Student: The target is a PilT domain protein from Acidobacteriota: MSRIFWDTNVFIYLFENHAIHQKEAMALRTKMLVRGDELITSWVTVGEIQVQSPRRASIGNYSKYRDVIVQTARVLAFEEVASDRYREVRQLTSVRGPDAMQLACAAAAGVEIFVTNDKKLHGLQVPGIHFIASIASAEHLL

The starting nanobody, numbered sequentially along its chain, is: DVQLVESGGGLVQPGGSLRLSCAASESTVGTRIYAWYRQGPGEQRELVAVIFVGGGTNYADSVKGRFTISRDNAKNMVYLLMSNLRPEDTAVYYCNRERRGPWGQGTQVTVSS

Here is the predicted structure of the unmutated complex.
């Protein structure tokens, strides 16, 4: 049983019909449910999901996406411990903005895998995060 | 928090069929992720099937091709149609919103000749 952090786009793939990535997100979530892994994210995810992509605006209901995320995941706030981790992320990497906040929240919680398809993040070493992996790779690591 | 009440279990012969029902106290079944779990005698609770918000489904390998999860949003119901039942499917079946507890009482399914 592990703590697994999902970034914003992993939830979007779960919610939206993407030929390959939706199936990958469903497979990852199913394996986590079989294993009893804890799904973690942050309120940054909730904020981002309501404002990203014109496609989501046409089908999206903020209340609907928020409700699914809160039901599915433990949603972390960016508080004191995460703020200390944010400093480390900014010192150790070139990551900025929402990605740095997501990494900081994950590191503060101590997670086995930070799941993202953003290739720019895959090579990073962040204390408190054991692996940073794509959706497909995360499923294989579990 | 939401109340989930399972029903539809019973005694059935091998090869038979049953439909389990999960009545949710909330009015938004179609906007949540639901799952069926089961627990056999002396076993740990295991995932059986999951239905995602978009309607996509996944199953444990042991039930693929035999079980179907579905929902009726108007009735606030989630279903598990079980076909070609085997003795190893004998368990208490639970529905849940995929997050840990609270669990309902479950519904007993017994597959025996």

Where does it sit?

Tutor: On a mostly helical surface. The target offers hydrophobic Leu14, Phe15, Met26, Leu33, Val34 and Val68, alongside polar or charged Arg29, Thr30, Lys64, Asp67, Gln71 and Thr72. All structures and binding effects here are computed, and none is measured.

Student: What does p.Thr31Asn/p.Val53Leu, in the binder's CDR1 and CDR2, do?

Tutor: It outperforms the start in silico and becomes the baseline. Asn31 rests against target Lys64, as threonine did. Val53 reached only target Val68, whereas the longer Leu53 adds Phe15 and Tyr65. Better hydrophobic filling is plausible, but neither swap can take the credit alone.

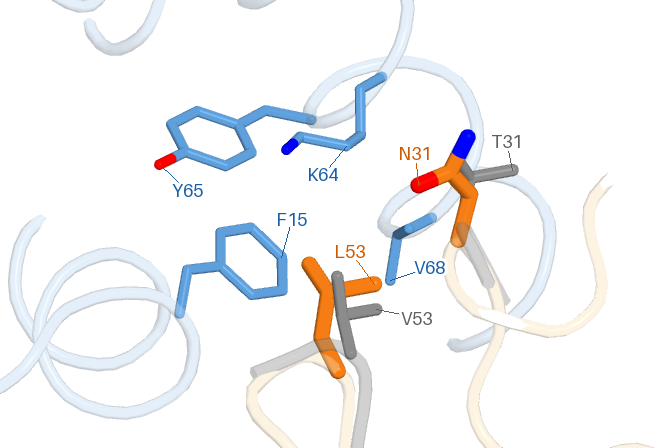
The p.Thr31Asn/p.Val53Leu swaps by target Phe15, Lys64, Tyr65 and Val68, with old side chains gray, new ones orange and target residues blue. Dashes in these pictures mark polar contacts in a single prediction; the text follows the consensus of the predictions, so the two can differ.

Student: And p.Gly56Lys, in CDR2?

Tutor: The ranking is essentially unchanged, so glycine stays. It only grazes target Met26, while lysine lies against Met26 and Gln22 and hydrogen-bonds to Asn17 and Gln22. Binder Arg97 loses its packing on target Gln71, perhaps offsetting those gains.

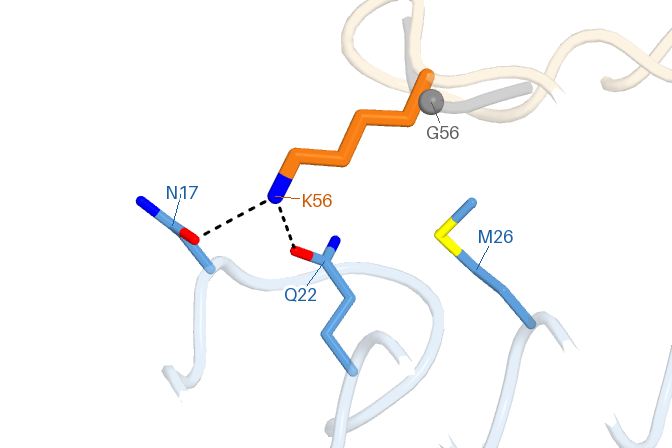
The p.Gly56Lys swap near target Asn17, Gln22 and Met26.

Student: What about p.Phe52Tyr, in the same loop?

Tutor: Predicted affinity holds level, and phenylalanine remains. Both rings sit on target Leu14, Met26 and Arg29. Tyrosine adds hydrogen bonds to Thr30 and the Met26 backbone, while binder Glu98 stops packing on target Thr72. The new bonds may merely replace bonds to water.

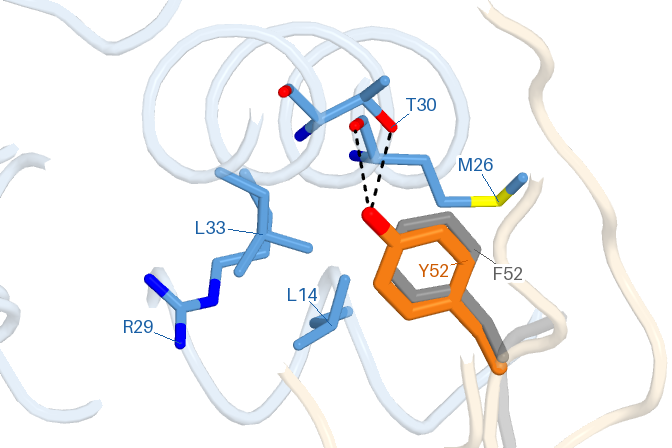
The p.Phe52Tyr swap with target Leu14, Met26, Arg29, Thr30 and Leu33.

Student: How does p.Arg32Tyr fare in CDR1?

Tutor: It ranks higher and joins the baseline. Arginine starts out with a salt bridge to target Asp67, but after the first trial only leans on Gln71. Tyrosine covers both, although binder Ile33 slips off target Val68. A broad ring may suit this helix face better than a flexible charge.

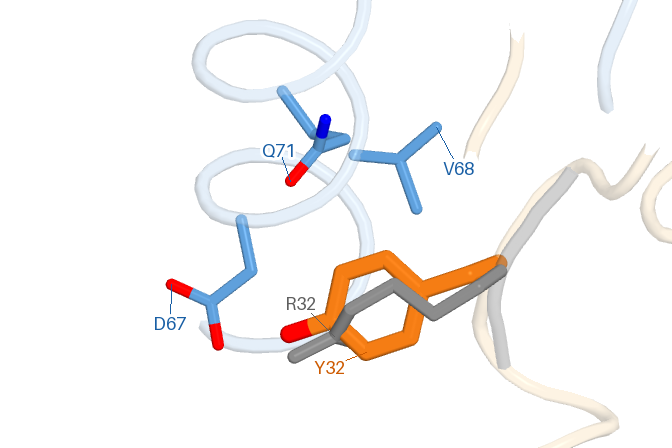
The p.Arg32Tyr swap beside target Asp67, Val68 and Gln71.

Student: With Tyr32 in place, what does p.Gly56Lys do?

Tutor: Again the ranking hardly moves, and it is not kept. Lysine reaches target Asn17, Gln22 and Met26 as before, suggesting that these extra contacts are worth little.

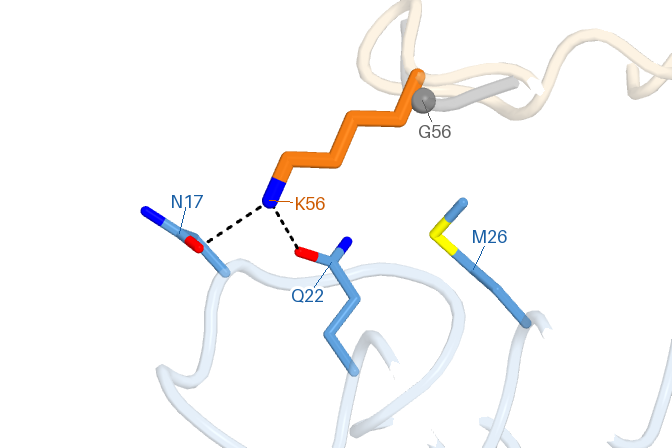
The p.Gly56Lys swap on the Tyr32 baseline, near target Asn17, Gln22 and Met26.

Student: And p.Arg99Ile, in CDR3?

Tutor: It underperforms in silico, so arginine stays. Arginine lies along target Leu33 and hydrogen-bonds to its backbone; the shorter, branched isoleucine only brushes it. Gains elsewhere, binder Ile33 on target Val68 and an Arg97 hydrogen bond to target Gln71, apparently fail to compensate.

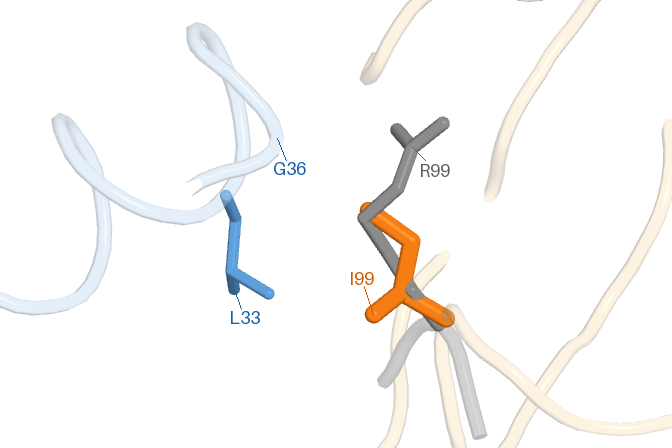
The p.Arg99Ile swap near target Leu33 and Gly36.

Student: What happens with p.Phe52Leu?

Tutor: It ranks far lower and is dropped. The variant has no reliable predicted placement, so its contacts are unknown. Since tyrosine is tolerated, the patch of target Leu14, Met26 and Arg29 probably needs an aromatic ring.

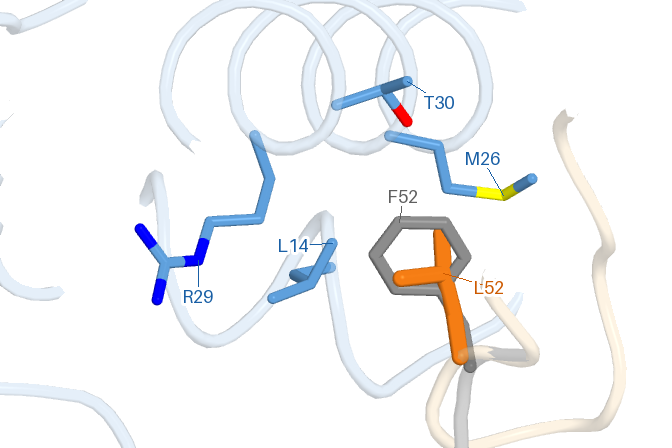
The p.Phe52Leu variant laid onto the earlier design's pose, with target Leu14, Met26, Arg29 and Thr30.

Student: How about p.Arg97Pro/p.Arg99Gln, both in CDR3?

Tutor: Predicted affinity is lower, and neither is kept. Proline makes no consistent contact where Arg97 met target Gln71. Gln99 trades arginine's hold on target Leu33 for glancing contacts with Met32, Leu33, Gly36 and Asp37. Binder Tyr32 also leaves target Asp67. Either swap could be responsible.

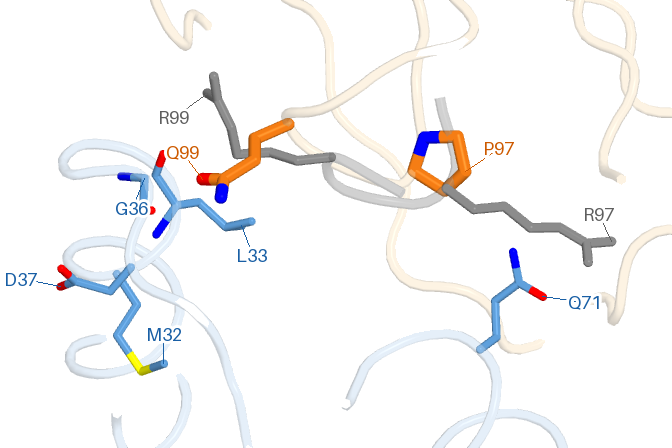
The p.Arg97Pro/p.Arg99Gln swaps with target Met32, Leu33, Gly36, Asp37 and Gln71.

Student: And p.Leu53Trp?

Tutor: It underperforms by a wide margin in silico, so leucine stays. Leucine nestles among target Phe15, Lys64, Tyr65 and Val68. Tryptophan gains Leu14 but loses Lys64 and Tyr65, and is probably too bulky to settle in the same way.

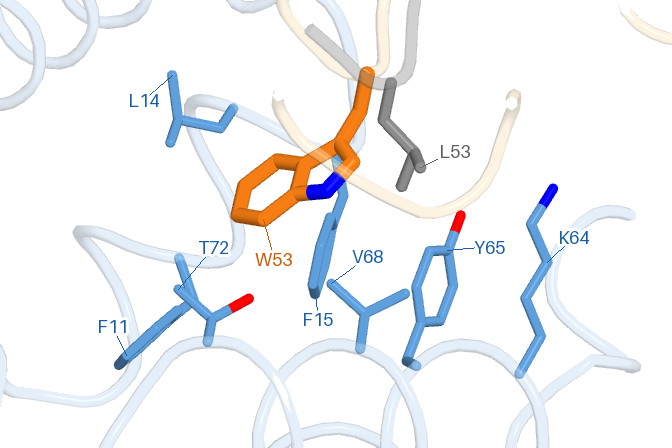
The p.Leu53Trp swap among target Phe11, Leu14, Phe15, Lys64, Tyr65, Val68 and Thr72.

Student: What does p.Tyr32Ser do?

Tutor: That ranks lower, leaving tyrosine in place. Serine hydrogen-bonds to target Gln71 but gives up the ring's packing across Asp67 and Gln71. Coverage seems to matter more here than one polar bond.

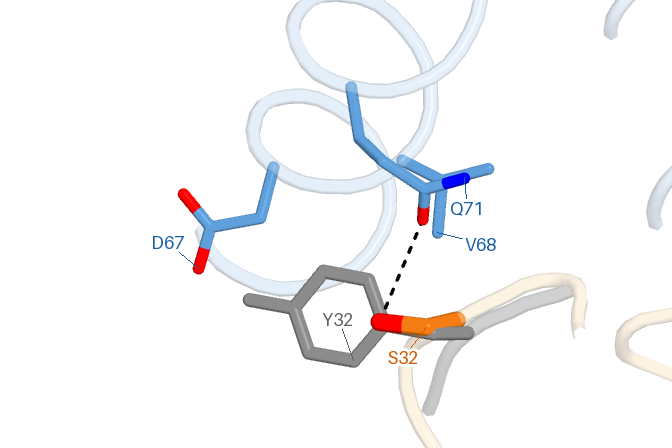
The p.Tyr32Ser swap beside target Asp67, Val68 and Gln71.

Student: And next door, p.Asn31Leu?

Tutor: Predicted affinity falls, so Asn31 remains. Both side chains rest on target Lys64, and the contacts do not explain the difference. A polar group may simply be more comfortable beside that charge.

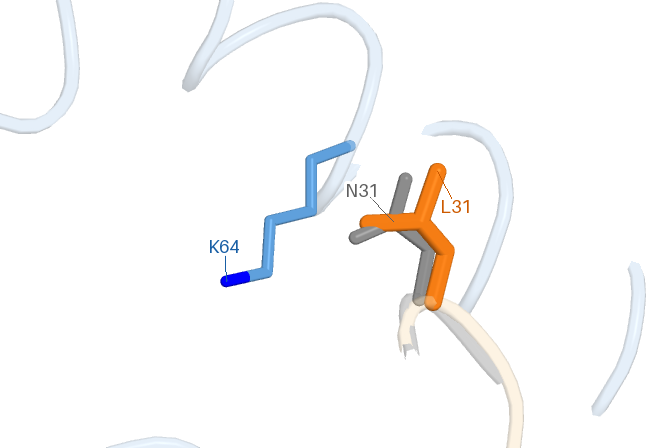
The p.Asn31Leu swap next to target Lys64.

Student: How does p.Arg97His compare?

Tutor: It underperforms the baseline in silico and is set aside. Histidine hydrogen-bonds to target Gln71 instead of lying against it. Binder Ile33 regains target Val68, but binder Arg100 loses its bond to the Gln71 backbone. Arginine's long chain may seat CDR3 better.

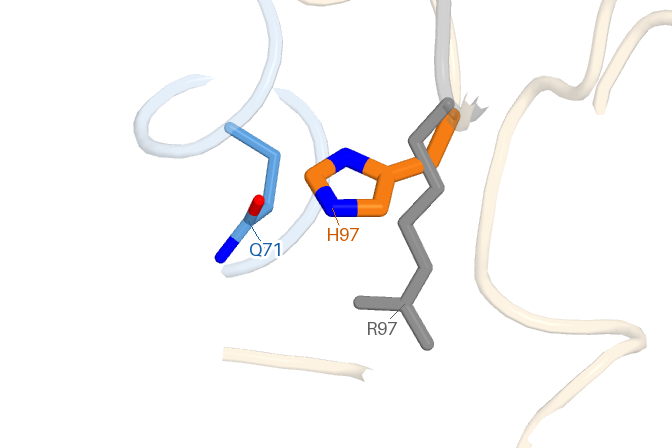
The p.Arg97His swap next to target Gln71.

Student: What about p.Asn58Pro, in CDR2?

Tutor: The design ranks lower, and the swap is discarded. Proline still meets target Thr30 but lacks asparagine's hydrogen bonds to Thr30 and the Met26 backbone. Binder framework residue Leu47 also loses target Leu33, so the rigid ring may disturb its surroundings.

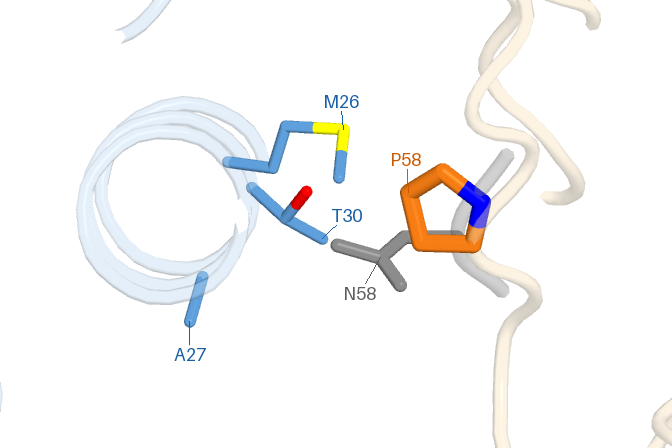
The p.Asn58Pro swap near target Met26, Ala27 and Thr30.

Student: And p.Arg99Met?

Tutor: Predicted affinity is about the same, so the baseline stands. Like isoleucine, methionine only skims target Leu33 and loses the backbone hydrogen bond. That loss alone therefore cannot explain isoleucine's result; a flexible, unbranched chain may be what suits this position.

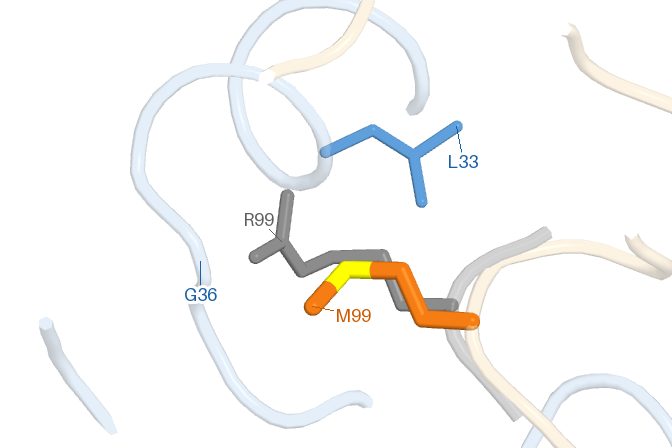
The p.Arg99Met swap near target Leu33 and Gly36.

Student: What comes of p.Asn58Gly?

Tutor: It outperforms the baseline in silico and is carried forward. Glycine gives up asparagine's hydrogen bonds and scarcely meets target Thr30. Binder Val50 now packs there, and binder Ile33 returns to target Val68, though binder Arg100 loses its contacts with target Gln71 and Thr72. Removing the side chain may let the surfaces settle closer. It also suggests that proline's problem is shape or rigidity rather than missing bonds.

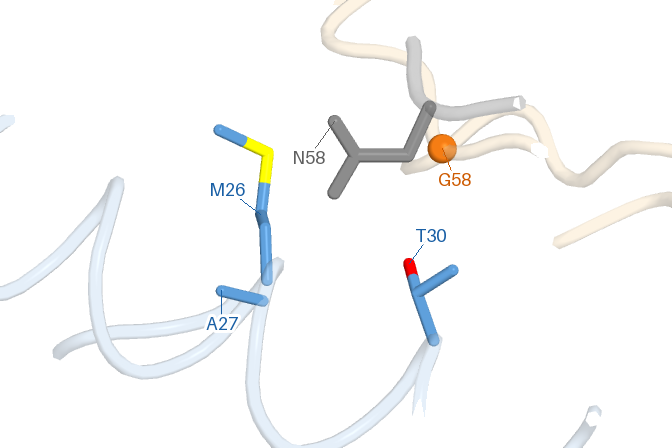
The p.Asn58Gly swap near target Met26, Ala27 and Thr30.

Student: And p.Asn31Ser?

Tutor: It ranks about level, and asparagine stays. Serine makes only light contact with target Lys64 and Val68. With leucine faring worse, polarity seems more useful here than close packing.

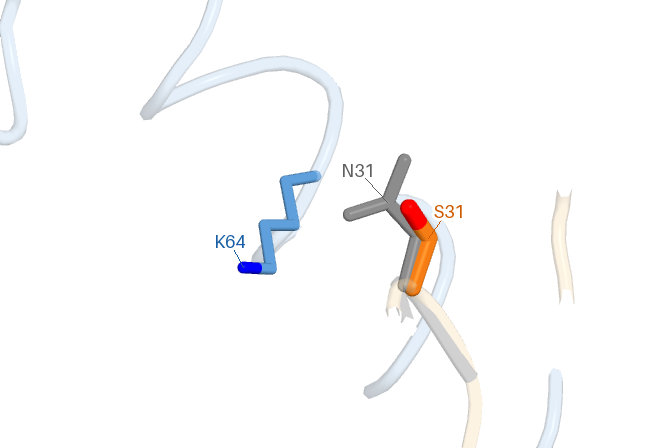
The p.Asn31Ser swap next to target Lys64.

Student: Which design is best overall?

Tutor: The one with p.Thr31Asn/p.Arg32Tyr/p.Val53Leu/p.Asn58Gly, which ranks far higher than the start and has a confidently predicted interface: DVQLVESGGGLVQPGGSLRLSCAASESTVGNYIYAWYRQGPGEQRELVAVIFLGGGTGYADSVKGRFTISRDNAKNMVYLLMSNLRPEDTAVYYCNRERRGPWGQGTQVTVSS

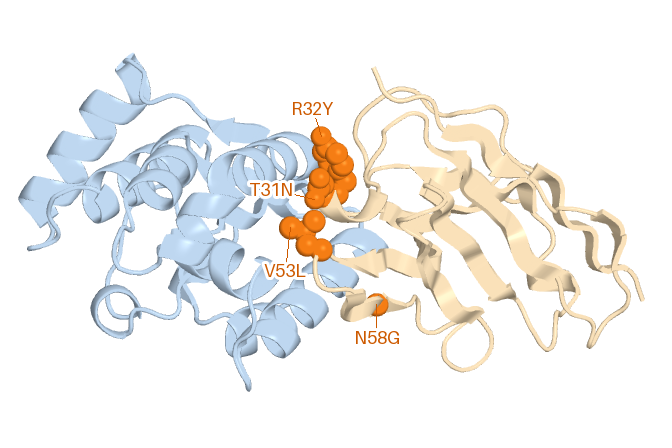
The final complex, with the target pale blue, the binder pale orange and side chains that differ from the start as orange spheres.

Student: So what does this target want from a binder?

Tutor: The predictions favor an aromatic ring at binder position 52, against target Leu14, Met26 and Arg29, and a medium-sized hydrophobe at 53, among Phe15, Lys64, Tyr65 and Val68. They favor glycine at 58, with binder Val50 meeting target Thr30, a small polar residue at 31, and arginine at 97, against target Gln71. Arginine or methionine suits 99. Tyrosine is preferred at 32, although it has no clear contact in the final model.

Binder Ile33 and Leu47 add hydrophobic packing, and Glu98 forms a salt bridge with target Arg29, but no trial varies them.

The predictions argue most strongly against leucine at 52 and tryptophan at 53, and also against leucine at 31, serine at 32, proline at 58, histidine at 97 and isoleucine at 99. Extra hydrogen bonds from 52 or 56 bring no clear predicted gain, so close fit appears to be the better guide.